The target is a DUF4224 domain-containing protein from Xanthomonadaceae.

Target sequence: MIGPVLQFEDLQELCQPGGHPRLATVERWAREQGVRYRYDGRGGIWTTLDALNAAIGLQAANDGTATLTADEVF

Starting nanobody, numbered sequentially along the chain: QVQLVETGGGLVQPGGSLRLSCTASGYSISDYFMNWVRQAPGKGLEWLSGIMGHTGRIYYVDSVKGRFTISRDNAKNTLYLQMNSLQPDDTAVYFCARWGLDEDGVLTAYWGQGTQVTVSS

Co-folded model of the target and the binder:
Amino acid sequence: MIGPVLQFEDLQELCQPGGHPRLATVERWAREQGVRYRYDGRGGIWTTLDALNAAIGLQAANDGTATLTADEVF
Amino acid sequence: QVQLVETGGGLVQPGGSLRLSCTASGYSISDYFMNWVRQAPGKGLEWLSGIMGHTGRIYYVDSVKGRFTISRDNAKNTLYLQMNSLQPDDTAVYFCARWGLDEDGVLTAYWGQGTQVTVSS
Repeated sequence: MIGPVLQFEDLQELCQPGGHPRLATVERWAREQGVRYRYDGRGGIWTTLDALNAAIGLQAANDGTATLTADEVF
Repeated sequence: QVQLVETGGGLVQPGGSLRLSCTASGYSISDYFMNWVRQAPGKGLEWLSGIMGHTGRIYYVDSVKGRFTISRDNAKNTLYLQMNSLQPDDTAVYFCARWGLDEDGVLTAYWGQGTQVTVSS
């Protein structure tokens, strides 16, 4: 089951708050940040909230996967 | 200086409700992905809900859908989490967080200090 999906507009905002950067810019940003993504077939990309959280180092704590460590945020 | 301060935690009976607040300073919450995350005793961090800055799109983890409601007041620069039908498993420290780019262009989170929520008879 796929969790919440972040659409291209959401990724544009994360990449450049208040802006609408082009696909190439958003895609480069996603790769640099470690955010996994797929093409949406409409000139953009999409990702999942799980993929975004994994890039920040936050993962589902209740299923035993790696979680954000204290040296990164606390 | 970016700063987030959570309030509204406390002790509540099962089935009860609490409303958490997070007041931000040093930036406008309307420009960023603002999130609630909790940490139960002895557990890792669990993302719960978020609201996207400009679009206002709202996201929830399945376990809290229908019980928790995220909202914000951009004029007060404050993020809220209304928590209903609370159960002992909801006991945790609740943090608000800003997801987004830091000054160096790195995707990161800024965190508040957290507020304790305890659900117990």

All structures and outcomes here are computed predictions, untested by experiment.

Are M52N, L101I and G105H together harmful or helpful to the complex? The binder's Met52 lies against target Asp10, Glu13 and Leu14, Leu101 touches target Trp29, and Gly105 makes a backbone hydrogen bond to target Gln33.

Prediction: Harmful, so the starting design remains the running best. No reliable binding arrangement emerges, and the loss cannot be traced to any one change.

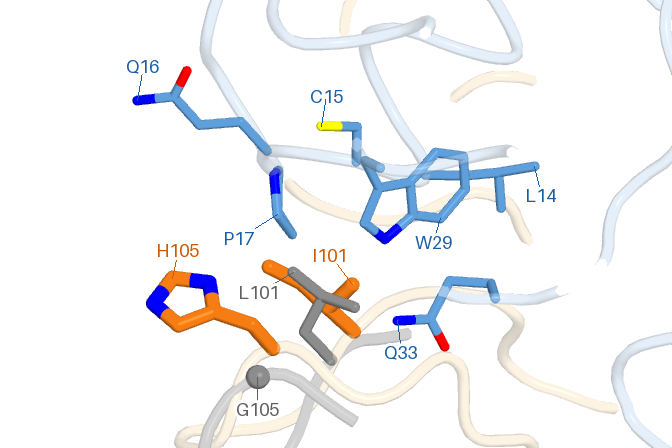
L101I and G105H near target Pro17, Trp29 and Gln33, with old side chains gray, new ones orange and target residues blue. Dashes in these pictures mark polar contacts in a single prediction; the description keeps to bonds found in a majority of the models.

Is the variant with G53S and V106R predicted to strengthen or weaken binding? The binder's Gly53 only grazes target Glu13, as Val106 does target Gln33.

Prediction: Neither; predicted binding stays about the same, and the changes are dropped. Ser53 hydrogen-bonds to target Glu13, while binder His54 trades its backbone bond to that residue for a side-chain one. Arg106 stays peripheral.

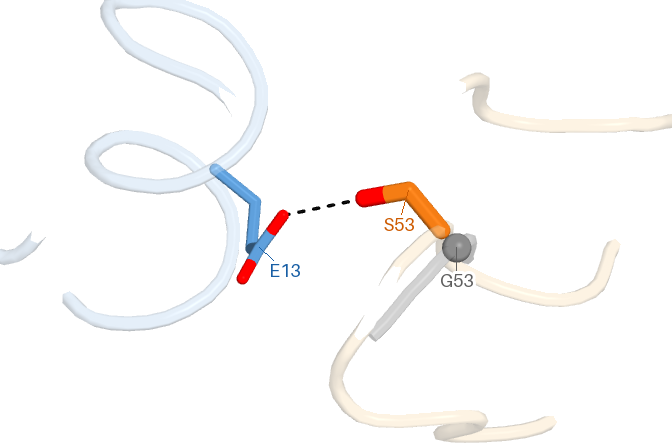
G53S beside target Glu13.

Is it true that D31N and G56R would leave binding unaffected? The binder's Asp31 brushes target Glu13 and Pro17, and Gly56 has no lasting contact.

Prediction: Yes, modelled binding is essentially unaffected, and the running best stands. Binder Thr55 gains a hydrogen bond to target Asp10, but both new residues remain on the margins, which may be why they matter little.

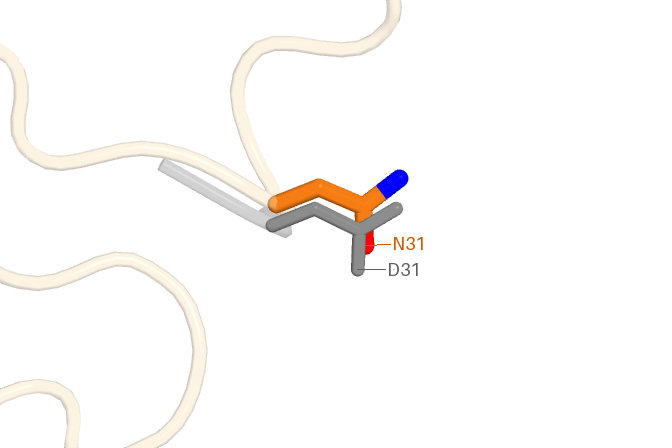
D31N, with no target residue near enough to draw.

Do G53R and W99L harm or help the complex? The binder's Gly53 skims target Glu13, and Trp99 in CDR3 rests on target Leu52 and Ile56.

Prediction: They harm it and are discarded. The binder can no longer be placed with confidence. Arginine may crowd CDR2, or leucine may cover the hydrophobic patch poorly; this variant cannot separate the two.

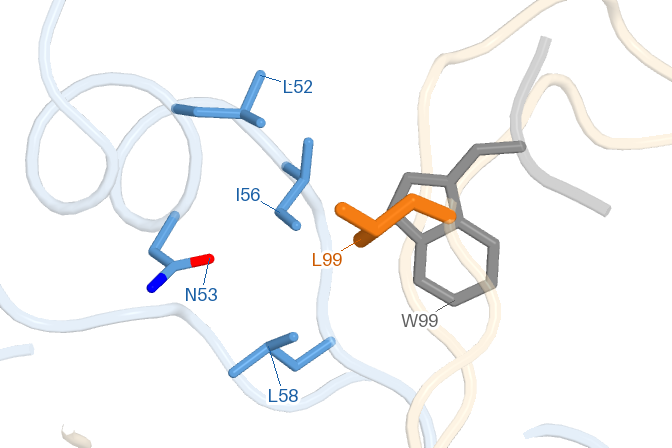
W99L among target Leu52, Asn53, Ile56 and Leu58.

Are L101P and V106G expected to strengthen or weaken binding? The binder's Leu101 leans on target Trp29, while Val106 hardly reaches target Gln33.

Prediction: They are expected to strengthen it, and this variant becomes the running best. Pro101 meets target Pro17, Gly106 stays peripheral, and binder Gly105 moves its backbone hydrogen bond from target Gln33 to Trp29. Proline restricts a backbone and glycine permits unusual turns, so together they may reshape CDR3 for a closer fit.

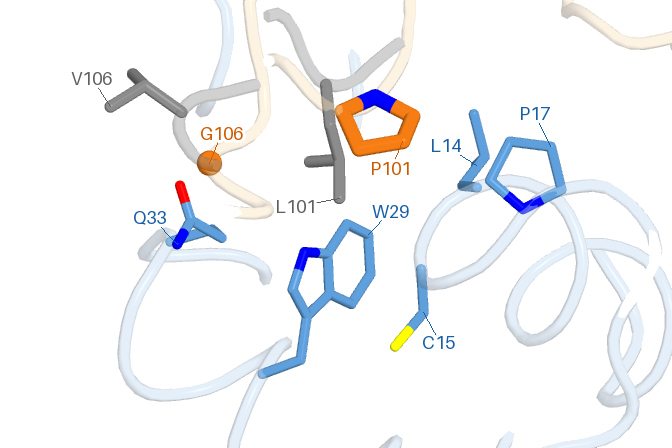
L101P and V106G near target Pro17, Trp29 and Gln33.

Would Y59K leave binding unaffected? The binder's Tyr59 now lies on target Pro4 and hydrogen-bonds to the backbone of target Val5.

Prediction: No, predicted binding drops, and tyrosine stays. There is no dependable model of the new contacts. Lysine probably cannot replace a ring that offers both a flat face for proline and a well-placed hydroxyl.

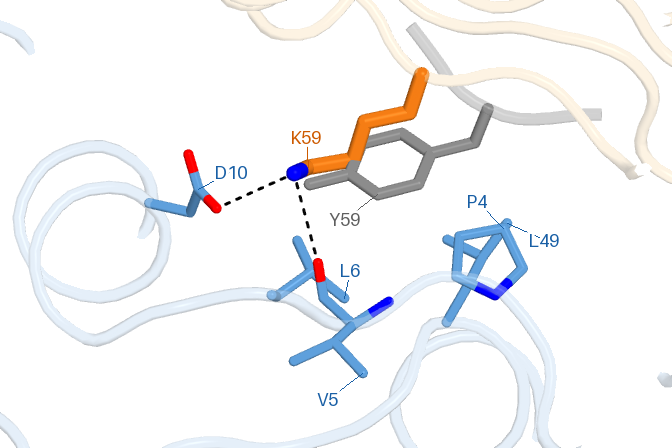
Y59K beside target Pro4, Val5, Leu6 and Asp10.

Are H54R, R57D and G105L harmful or helpful? The binder's His54 touches target Glu13 and Gly18, with a backbone hydrogen bond to the former. Arg57 forms salt bridges with target Glu9 and Asp10, and Gly105 bonds through its backbone to target Trp29.

Prediction: Harmful, and none is kept. The bound arrangement becomes uncertain. Aspartate facing acidic target residues suggests charge repulsion, although the other changes could also contribute.

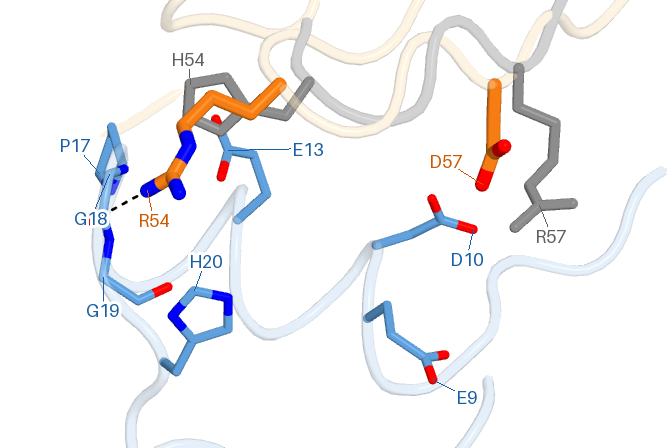
H54R and R57D near target Glu9, Asp10, Glu13 and Gly18.

Is the variant with G53K, H54W and G105V predicted to bind more strongly or more weakly? The backbones of binder Gly53 and His54 hydrogen-bond to target Glu13, and that of Gly105 to target Trp29. His54 also lies against target Glu13 and Gly18.

Prediction: It is predicted to bind far more weakly and is set aside. No trustworthy complex results. Every change adds bulk where the backbone approaches the target, so crowding is a plausible cause.

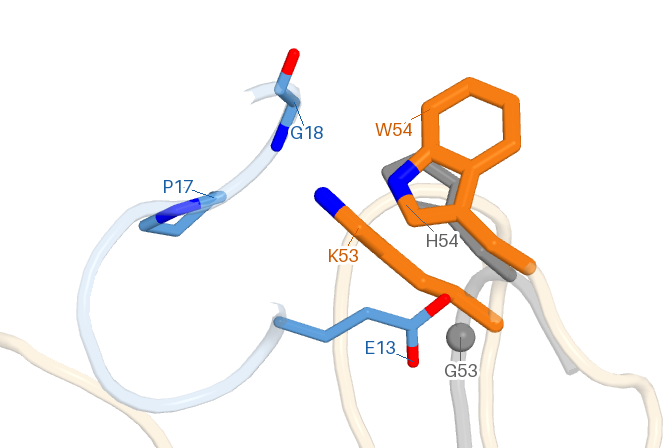
H54W and G53K near target Glu13, Pro17 and Gly18.

Is it true that Y32F and L107I would make no difference? The binder's Tyr32 touches target Pro17. Leu107 nestles among target Trp29, Gln33, Leu52 and Ile56, with a backbone hydrogen bond to Gln33.

Prediction: No, computed binding drops, and the running best is unchanged. Phe32 and Ile107 keep the same partners, so the contacts do not explain the loss.

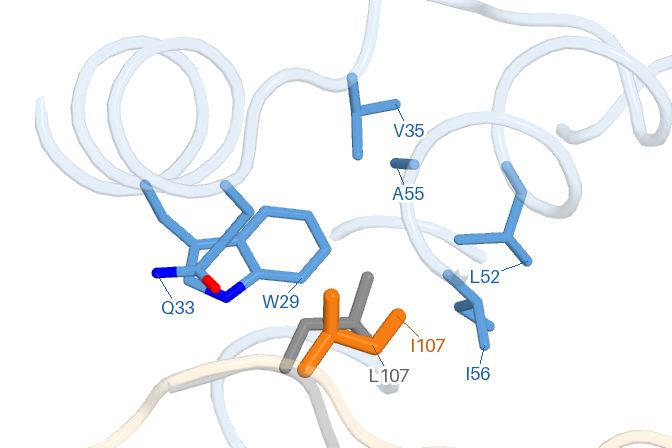
L107I among target Trp29, Gln33, Leu52 and Ile56.

Do G53M and H54Q harm or help the complex? Binder Gly53 and His54 both hold target Glu13 through backbone hydrogen bonds, and His54 presses against target Glu13 and Gly18.

Prediction: They harm it and are not retained. Met53 touches target Glu13 and Pro17 but lacks the backbone bond. Gln54 keeps its hold on target Glu13 but leaves Gly18, and binder Arg57 loses its salt bridge to target Glu9. The added packing seems a poor exchange for these interactions.

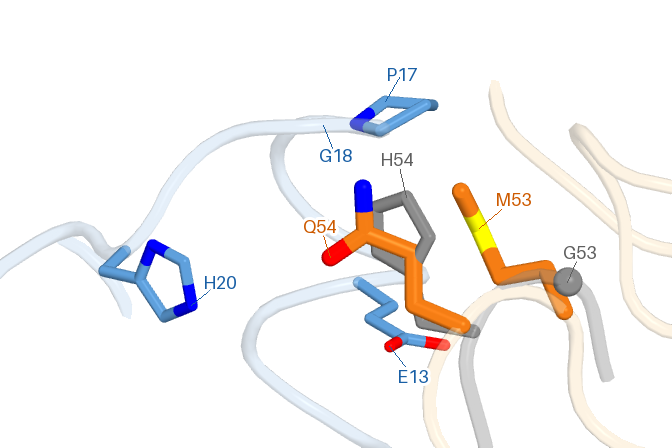
H54Q and G53M near target Glu13, Pro17, Gly18 and His20.

Is W99I predicted to strengthen or weaken binding? The binder's Trp99 covers target Leu52, Ile56 and Leu58 and hydrogen-bonds to target Asn53.

Prediction: Neither; predicted binding is about the same, and the change is not adopted. Ile99 retains only target Ile56. Binder Pro101 picks up target Leu14, while Met52 loses target Glu13. The large indole ring appears dispensable, perhaps because nearby packing adjusts.

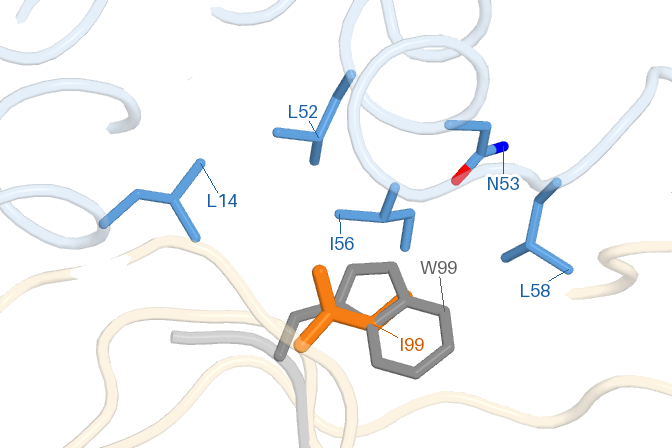
W99I near target Leu14, Leu52, Asn53, Ile56 and Leu58.

Would D31N, H54S and W99Y leave binding unaffected? The binder's Asp31 grazes target Glu13 and Pro17. His54 touches target Glu13 and Gly18, bonding to Glu13 through its backbone, and Trp99 spans target Leu52, Ile56 and Leu58 while bonding to Asn53.

Prediction: No, predicted binding rises greatly, making this the running best. Ser54 hydrogen-bonds to target Glu13 through both backbone and side chain. Tyr99 gives up target Leu58 but keeps Leu52, Ile56 and the bond to Asn53. Asn31 stays peripheral, as in the earlier neutral variant. A small hydroxyl donor suits a carboxylate, and tyrosine may fit more neatly than tryptophan, but neither change is tested alone.

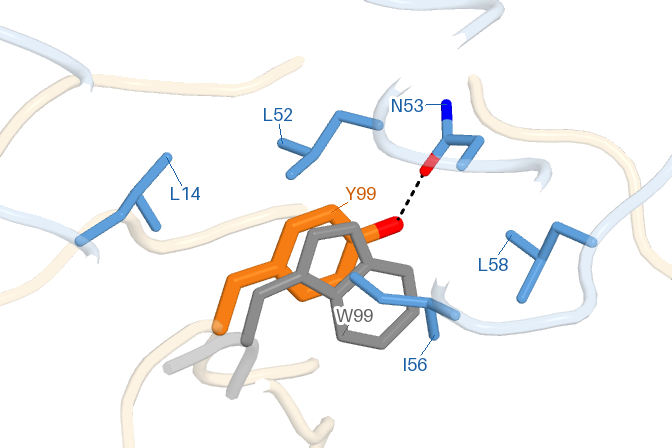
W99Y near target Leu52, Asn53, Ile56 and Leu58.

Is L107W harmful or helpful? The binder's Leu107 sits among target Trp29, Gln33, Leu52 and Ile56, its backbone bonded to Gln33.

Prediction: Neither; it is roughly neutral, and leucine stays. Trp107 touches target Leu14, Trp29, Gln33 and Ile56 and hydrogen-bonds to the Leu14 backbone. Binder Met52 gains contact with target Leu14, and binder Val61 with target Ala61. However, binder positions 53, 105 and 107 lose their backbone bonds, so gains and losses may cancel.

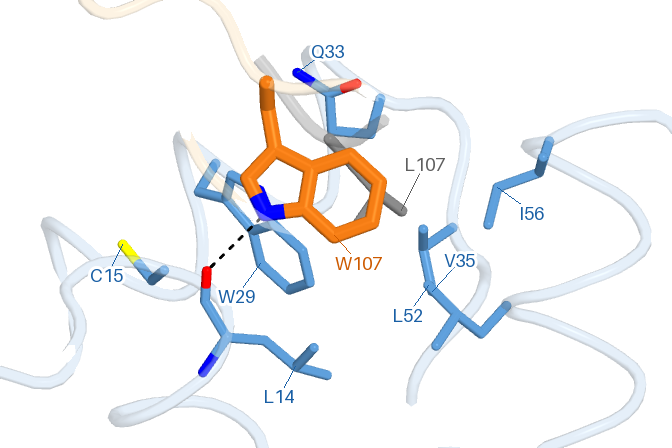
L107W among target Leu14, Trp29, Gln33 and Ile56.

Is G53A expected to strengthen or weaken binding? The binder's Gly53 makes a backbone hydrogen bond to target Glu13.

Prediction: It is expected to weaken it, so glycine remains. Ala53 preserves that bond, leaving no explanation in the contacts. Even a small side chain may strain this turn, a cost that serine perhaps offsets with its own hydrogen bond in the earlier variant.

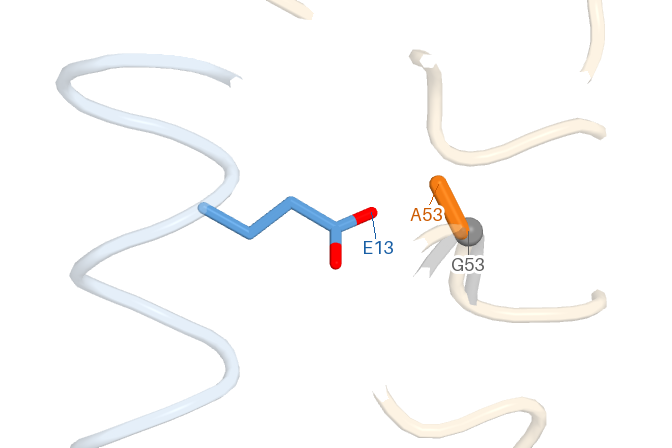
G53A beside target Glu13.

Is it true that I58T would leave binding unaffected? The binder's Ile58, in CDR2, makes no consistent contact with the target.

Prediction: No, modelled binding rises, and this variant becomes the running best. Thr58 has no consistent contact either, so the cause is unclear. It might help position its binder neighbours Arg57 and Tyr59.

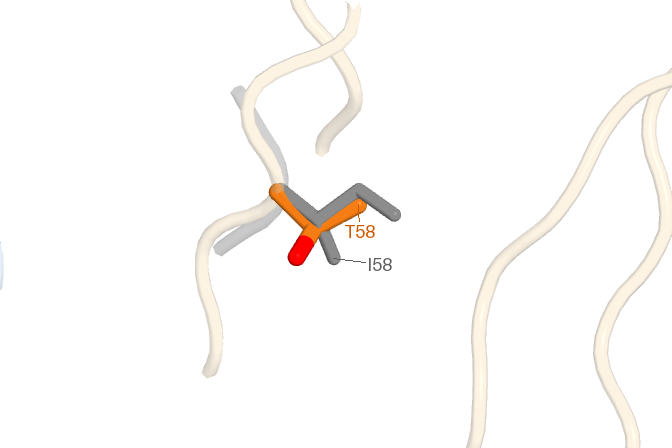
I58T, with no target residue near enough to draw.

Are M52N, G53K and Y59L harmful or helpful? The binder's Met52 lies against target Asp10 and Glu13, and the Gly53 backbone bonds to target Glu13. Tyr59 covers target Pro4 and Leu6 and hydrogen-bonds to Asp10.

Prediction: Very harmful, and all are discarded. Asn52 bonds to target Asp10 and still touches Glu13, but Lys53 loses the backbone bond and Leu59 retains only target Pro4. Binder Arg57 gains a bond to the target Val5 backbone, while binder Trp47 loses target Asn53. The losses across CDR2 probably outweigh the new bonds.

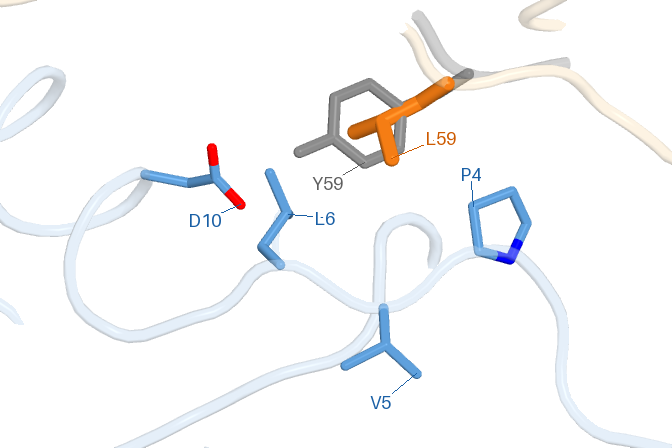
Y59L beside target Pro4, Val5, Leu6 and Asp10.

Are Y99R, G106Q and A109Y predicted to strengthen or weaken binding? The binder's Tyr99 rests on target Leu52 and Ile56 and bonds to Asn53. Gly106 just reaches target Gln33, as Ala109 does target Ile56.

Prediction: They are predicted to weaken it greatly, and the running best stands. The binder's placement is unresolved. A charge against the hydrophobic patch could be costly, as could the added bulk at binder positions 106 and 109.

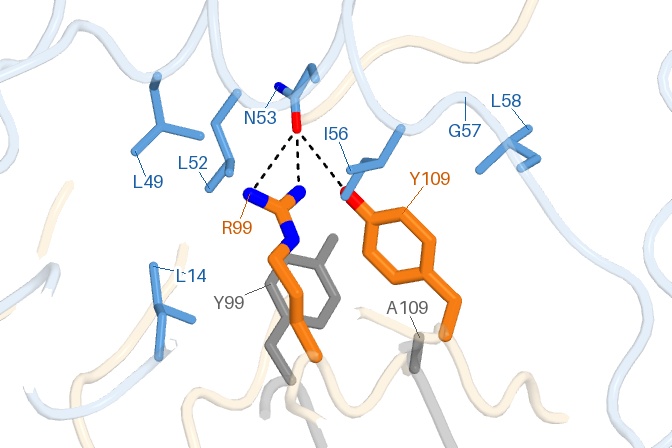
Y99R and A109Y near target Leu52, Asn53, Ile56 and Leu58.

The best design overall carries D31N, H54S, I58T, W99Y, L101P and V106G. It has a confidently modelled interface and is predicted to bind far better than the start.

Final sequence: QVQLVETGGGLVQPGGSLRLSCTASGYSISNYFMNWVRQAPGKGLEWLSGIMGSTGRTYYVDSVKGRFTISRDNAKNTLYLQMNSLQPDDTAVYFCARYGPDEDGGLTAYWGQGTQVTVSS

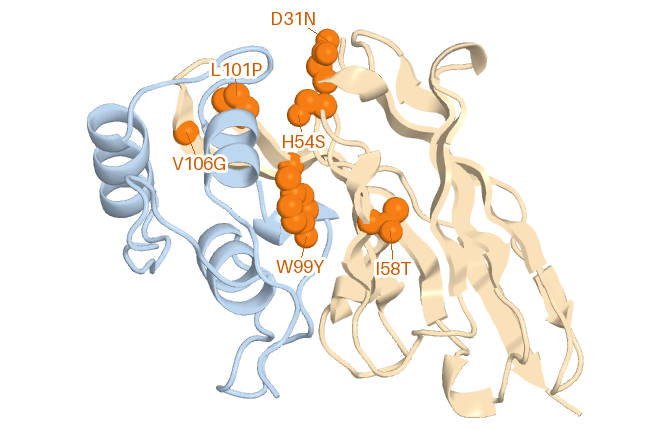
The whole final complex, with the target pale blue, the binder pale orange and side chains that differ from the start as orange spheres.

The predictions favor a binder that covers the target's hydrophobic surface around Leu49, Leu52, Ile56 and Leu58. Binder Phe33, Tyr99 and Leu107 do this, supported by framework Val37, Leu45, Trp47 and Trp111. Position 99 accepts tyrosine, tryptophan or isoleucine, and position 107 leucine or tryptophan. The favored CDR3 pairs Pro101 with Gly106 and directs the backbones of Gly105 and Leu107 toward target Trp29 and Gln33.

Against the target's acidic Glu9, Asp10 and Glu13, the favored CDR2 offers Met52 for packing, a compact Gly53 and Ser54 for hydrogen bonds, a positive Arg57, and Tyr59 with both ring and hydroxyl. Thr58 helps without steady contact.

The predictions argue directly against alanine at binder position 53 and lysine at 59. Less certainly, because these changes come in combinations, they also disfavor long side chains at 53, replacing Gly105, a negative charge at 57 and a positive charge at 99.